# Mutations in a nanobody designed against sulfurtransferase TusA

The target was the sulfurtransferase TusA from Pseudovibrio.

Target sequence: MEDTNILDLRGLNCPLPVMKTRKHLKRMAKGEQLVVKATDPMSAIDIPHMCQQDGHVLIENKMVGDVRQFKIEC

Starting nanobody, numbered sequentially along the chain: EVQLVESGGGLVQPGGSLTLSCAASGFTFSDNILAWYRQAPGKKRELVAGVYIDGSTAYMDSVKGRFTISRDNAKNSVYLQMNSLRAEDTAVYYCAAADVYTKLDPYWGQGTLVTVSS

A model of the two together, with the target as the first chain:
Amino acid sequence: MEDTNILDLRGLNCPLPVMKTRKHLKRMAKGEQLVVKATDPMSAIDIPHMCQQDGHVLIENKMVGDVRQFKIEC
Amino acid sequence: EVQLVESGGGLVQPGGSLTLSCAASGFTFSDNILAWYRQAPGKKRELVAGVYIDGSTAYMDSVKGRFTISRDNAKNSVYLQMNSLRAEDTAVYYCAAADVYTKLDPYWGQGTLVTVSS
């Protein structure tokens, strides 16, 4: 089974969560998955937008308490 | 059912001002962060400014001090005051919204064109 990568960006503010997520995804192979944890509410727009713009698939976008979790397939 | 409708775009001279408006319906406006994005000819769409539910704001560096984002929860509207406009500000401007409490894709408007002719 392919391992799921986890990127913890809690406590970081715009534009850092989207910037770091984009940078990490550039290192990944197509089909690999990344879980991103963020607390900045702007991530709810920025990260889905980056996925669409860069051609990544946003599989999951949910709130776990005050933390927004994304699952992205490169 | 969800709608974001931008207005206020047009042709303006360099150094001029415009106010963009975005009227929202079909969702709980006060639970959403709001943002303006823009797409210039031949470029990718990029964040211009955002406003959080607590009223705090974020701006791209090239517009800081010239643009002001604001929200009016009573009118379900978000605004972008654009001052000291430059040719490089020419773009289609899009309103966007995302709920901070629920799992929903962000909403997008259709865009309004701003042309700054030099």

All structures and binding outcomes here were predicted computationally, and none was measured experimentally.

1. Ile33Asp, in CDR1 of the binder, was computed to be unfavorable, and the starting design remained the incumbent. Ile33 had rested against Pro41, Met42 and Ile45, a nonpolar patch on a target helix. The aspartate variant could not be placed reliably on the target, plausibly because a carboxylate would have to shed water there without finding a polar partner.

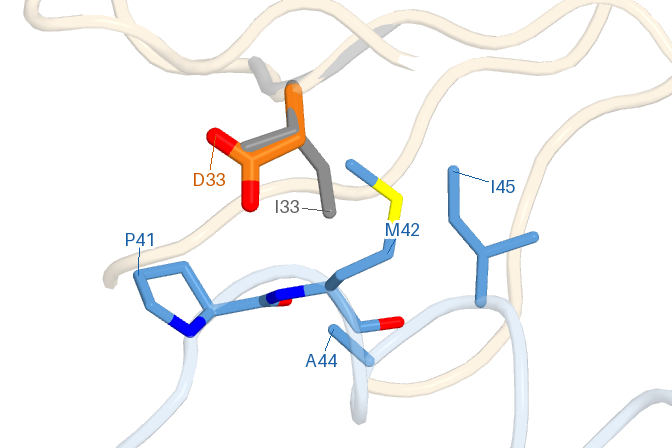
Ile33Asp laid onto the earlier design's pose, with the old side chain in gray, the new one in orange and target Pro41, Met42, Ala44 and Ile45 in blue. Each close-up shows one of several predicted models, with close polar atoms joined by dashes; the description keeps to bonds found in a majority of the models.

2. Lys103Thr, in CDR3, was predicted to boost binding greatly and was carried forward. The lysine had only grazed target Asn61, Lys62 and Arg68, whereas threonine settled against Asn61 and Lys62. Removing a positive charge beside two basic target residues may have helped, evidently outweighing the loss of a backbone hydrogen bond between binder Asp99 and target Arg68.

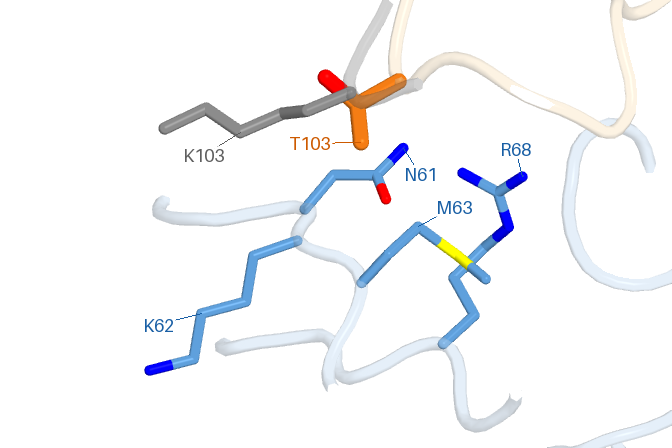
Lys103Thr beside target Asn61, Lys62, Met63 and Arg68.

3. With Ile33Val, the modelled interface improved, giving a new incumbent. Valine kept the contacts with target Pro41, Met42 and Ile45. Elsewhere, binder Asp99 recovered its backbone hydrogen bond to target Arg68, and binder Val100 gained contact with Pro41. A side chain that was still nonpolar but one carbon smaller may have let CDR3 sit more closely.

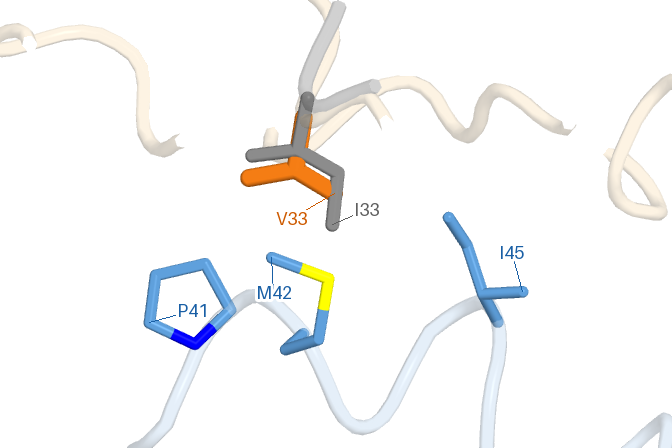
Ile33Val with target Pro41, Met42 and Ile45.

4. The CDR3 mutation Pro106Gly was far inferior by the score and was discarded. The proline ring had lain against target Ile45 and Pro48, while glycine made no persistent contact. The cost probably reflected lost nonpolar packing, perhaps together with a looser loop, since proline restricts the backbone and glycine frees it.

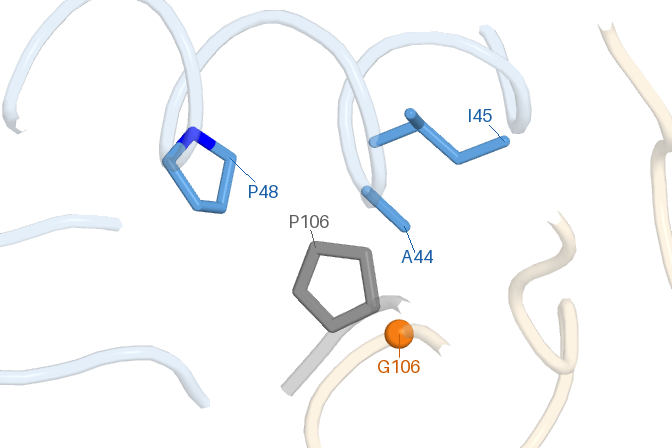
Pro106Gly near target Ala44, Ile45 and Pro48.

5. Tyr52Asn, in CDR2, left predicted binding essentially unchanged, so tyrosine was retained. Tyr52 had formed a hydrogen bond to target Asp40 and leaned on Asp40, Pro41 and Met42. Asparagine touched only Pro41, but binder Leu47 came into contact with Met42, which may have compensated for the missing ring.

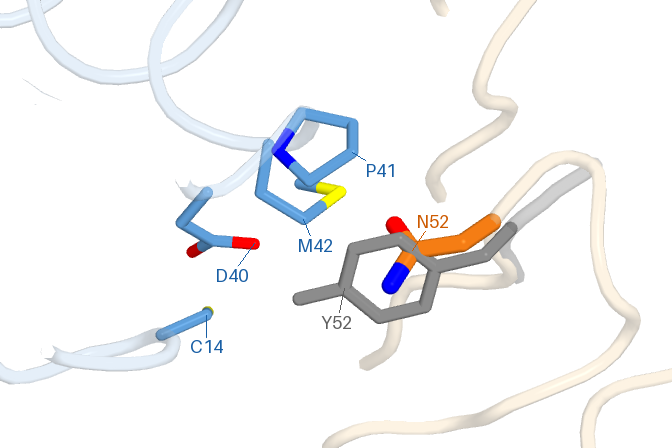
Tyr52Asn with target Cys14, Asp40, Pro41 and Met42.

6. Ala96Tyr, at the base of CDR3, was computed to be highly unfavorable and was not kept. The alanine methyl group had sat directly against target Ile45. With tyrosine, no dependable arrangement of the complex emerged, suggesting that this closely packed site had no room for an aromatic ring.

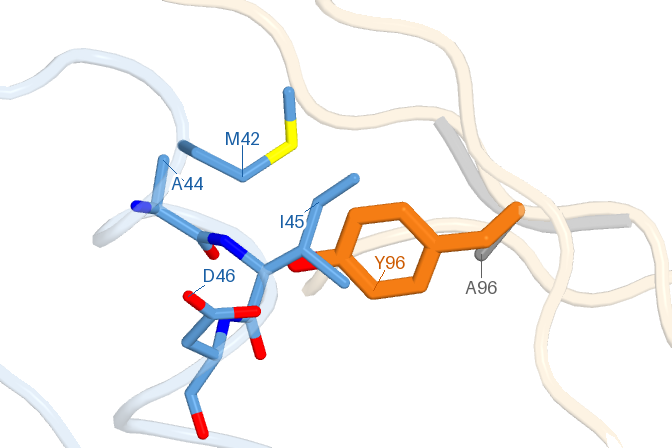
Ala96Tyr superposed on the earlier design's pose, with target Met42, Ala44, Ile45 and Asp46.

7. Ala58His, in CDR2, was superior by the score and entered the incumbent. Both residues contacted Cys14 in a target loop, so no new partner accounted for the gain. One possibility is that the flat imidazole ring covered the cysteine more fully than a methyl group could.

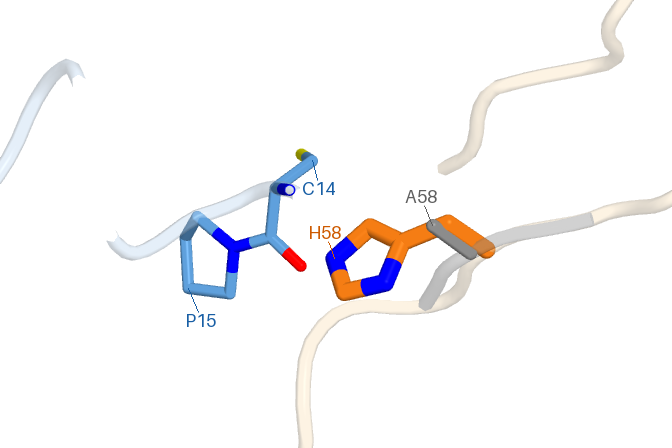
Ala58His next to target Cys14 and Pro15.

8. Tyr52Arg was computed to be roughly neutral, and the incumbent stood. Arginine replaced the hydrogen bond to target Asp40 with a salt bridge and still lay against Pro41 and Met42. Binder Leu47 also reached target Met42, and binder His58 reached target Pro15. These additions brought no net benefit, possibly because the cost of desolvating the charged pair offset its attraction.

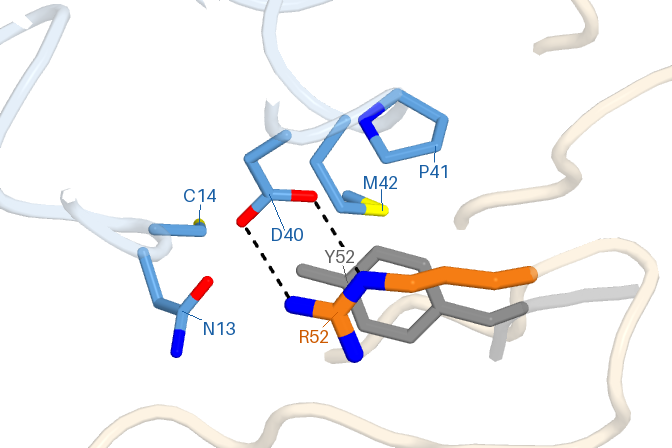
Tyr52Arg among target Asn13, Cys14, Asp40, Pro41 and Met42.

9. With Ala98Val in CDR3, the modelled interface deteriorated sharply, and alanine was kept. Ala98 had fitted against target Ala44 and Ile45, whereas the position of the valine variant on the target was uncertain. Because both side chains are nonpolar, the likely problem was size, with even two additional methyl groups crowding the helix.

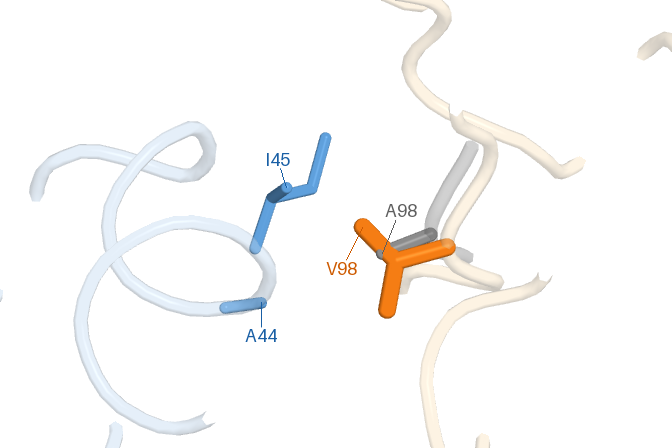
Ala98Val with target Ala44 and Ile45.

10. Pro106His was predicted to diminish binding greatly and was rejected. Histidine preserved the contacts with target Ile45 and Pro48, but binder Val100 lost a backbone hydrogen bond to target Arg68, and binder Lys44 came near the like charge of target Arg22. Taken with round 4, this suggested that merely occupying the site was insufficient and that the shape or backbone constraint of proline mattered.

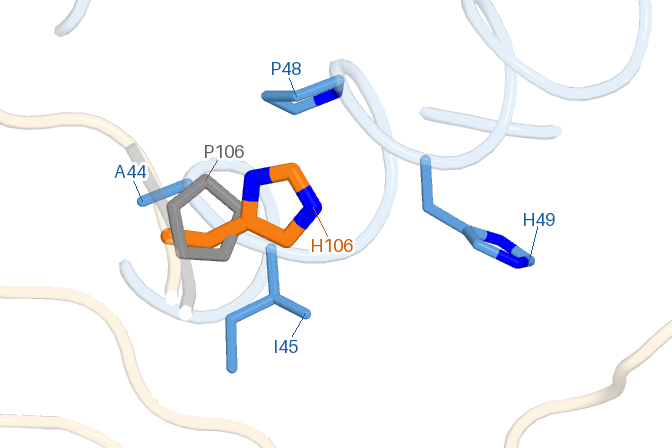
Pro106His alongside target Ala44, Ile45, Pro48 and His49.

11. Val33Asp was far inferior to the incumbent by the score, and valine stayed. The valine had covered target Pro41, Met42 and Ile45, and aspartate again left the complex without a reliable predicted geometry. The agreement with round 1, in a different background, supported the inference that this patch tolerated a negative charge poorly.

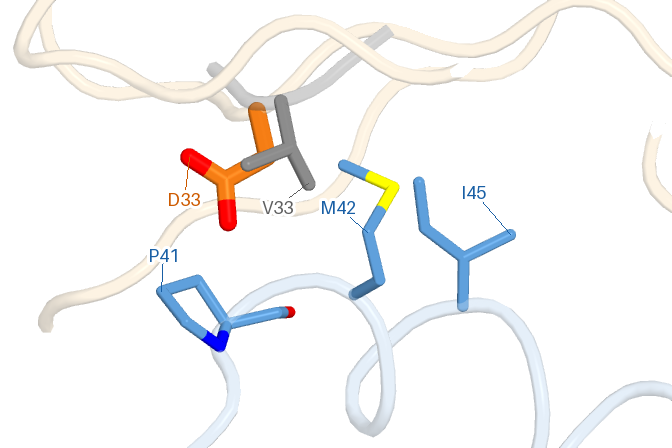
Val33Asp near target Pro41, Met42 and Ile45.

12. Val33Ile, Tyr52His and Asp99Glu, one in each CDR, were together computed to be strongly unfavorable, and none was kept. Isoleucine touched the same target residues as valine. Histidine retained target Pro41 but gave up Asp40 and Met42, and glutamate only brushed target Arg68, where Asp99 had made a backbone hydrogen bond. Binder Ala96 and Val100 also lost contact with target Ile45 and Pro41, respectively. Round 3 suggested that isoleucine contributed to the decline, but the share of each mutation could not be separated.

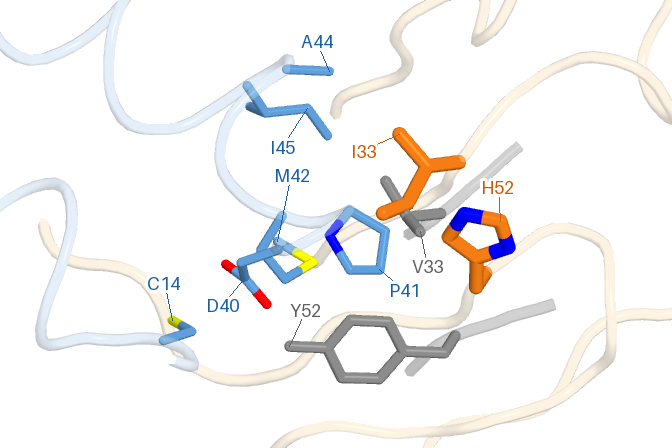
Val33Ile and Tyr52His with target Cys14, Asp40, Pro41, Met42, Ala44 and Ile45.

13. His58Tyr in CDR2 was combined with Thr103Asp and Leu104Thr in CDR3, and the modelled interface improved, so all three were carried forward. Tyr58 remained against target Cys14. Asp103 lost the packing with target Asn61, kept that with Lys62 and formed a hydrogen bond to the backbone of Met63. Thr104 lightly touched target Asn61 and Arg68, whereas leucine had made no lasting contact. Binder Asp105 gained a hydrogen bond to Asn61, while binder Val100 lost its backbone bond to Arg68. A more acidic, polar loop plausibly suited this basic stretch of the target, although no single mutation could be credited.

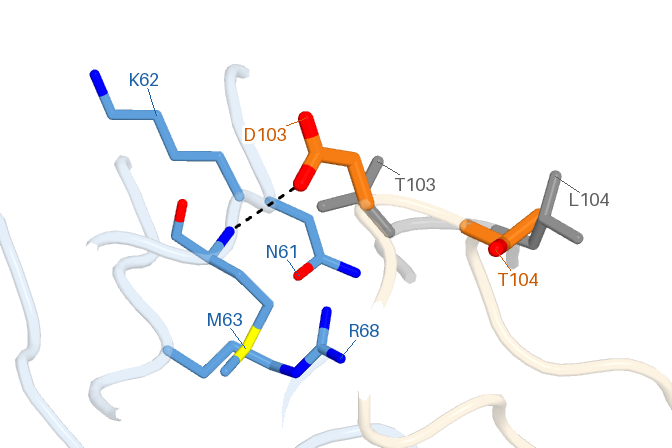
Thr103Asp and Leu104Thr beside target Asn61, Lys62, Met63 and Arg68.

14. Thr102Ile, in CDR3, made no appreciable difference to predicted binding and was not adopted. The backbone hydrogen bond from this position to target Arg68 persisted, and binder Thr104 added a backbone bond to target Asn61. Position 102 appeared to act through its main chain, which would explain why a polar and a nonpolar side chain fared alike.

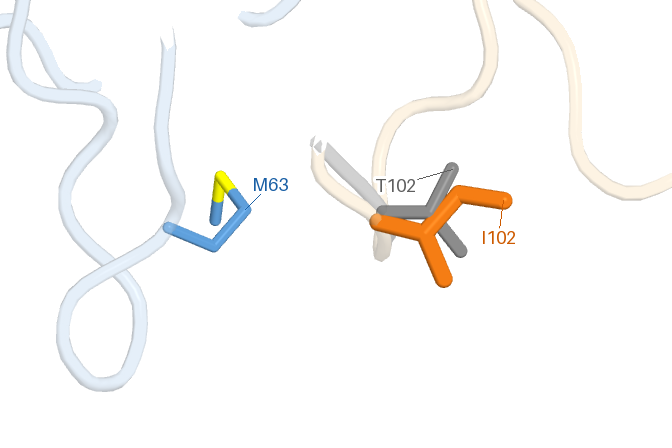
Thr102Ile with target Met63.

15. The CDR2 mutation Val51Ala was level with the incumbent by the score, and valine was retained. Either residue made only marginal contact with target Met42, so shortening the side chain probably removed little from the interface.

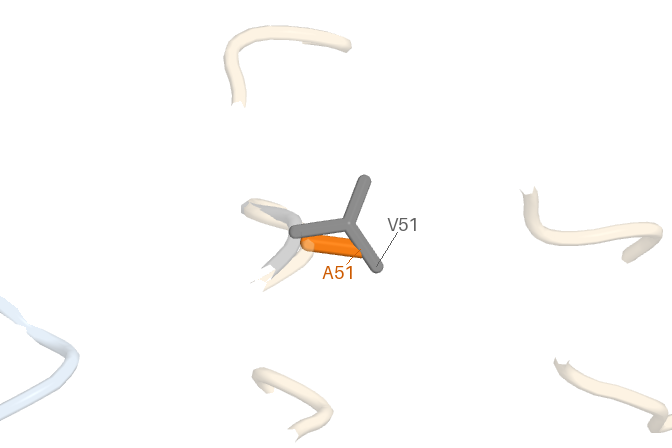
Val51Ala, with no target residue close enough to be drawn.

16. Tyr58Ile was predicted to diminish binding and was discarded. Isoleucine kept the contact with target Cys14 and added one with Met42, so the contacts alone did not explain the decline. Together with the advantage of histidine over alanine in round 7, the result suggested that a flat ring suited this site better than an aliphatic side chain.

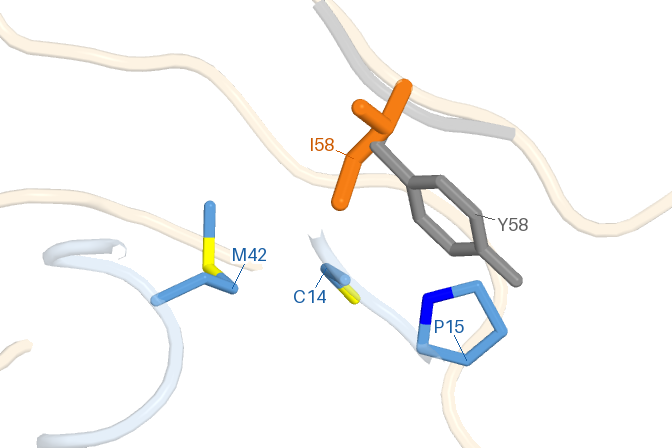
Tyr58Ile near target Cys14, Pro15 and Met42.

The best design was the incumbent from round 13, which differed from the start by Ile33Val, Ala58Tyr, Lys103Asp and Leu104Thr. It was far superior to the starting nanobody by the score, and its interface was predicted with confidence.

Final sequence: EVQLVESGGGLVQPGGSLTLSCAASGFTFSDNVLAWYRQAPGKKRELVAGVYIDGSTYYMDSVKGRFTISRDNAKNSVYLQMNSLRAEDTAVYYCAAADVYTDTDPYWGQGTLVTVSS

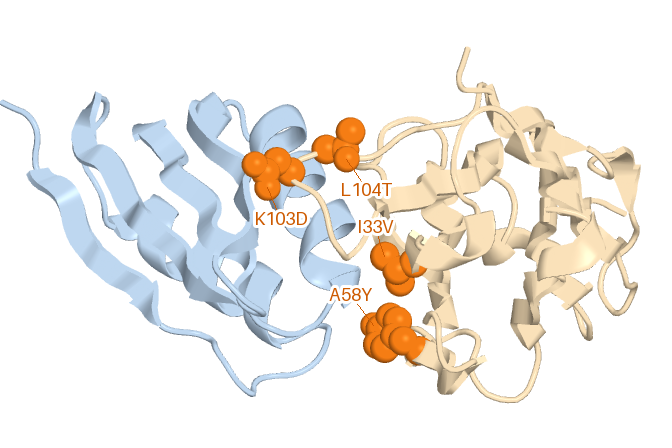
The whole final complex, with the target in pale blue, the binder in pale orange and the side chains that differ from the start as orange spheres.

Overall, the predictions favored a close nonpolar fit around target Ile45 and its helical neighbors. Binder position 33 did best with valine, positions 96 and 98 with alanine, and position 106 with proline. Framework residues extended this surface, with Tyr37 and Trp108 against target Ile45 and His49, Arg45 hydrogen bonded to target His49 and Gln53, and Lys44 in a salt bridge with target Asp54. These were never mutated, so their importance rested on modelled contacts alone.

Around that core, the predictions favored an aromatic ring at binder position 58, against target Cys14, and a short polar or acidic residue at 103, beside target Lys62. CDR3 was further held by backbone hydrogen bonds from positions 99 and 102 to target Arg68, and by a bond from Asp105 to target Asn61. Binder positions 51, 52 and 102 tolerated the single mutations tried, without gain. The choices to avoid, by these predictions, were aspartate at 33, added bulk at 96 or 98, replacement of Pro106, lysine at 103 and an aliphatic side chain in place of the ring at 58.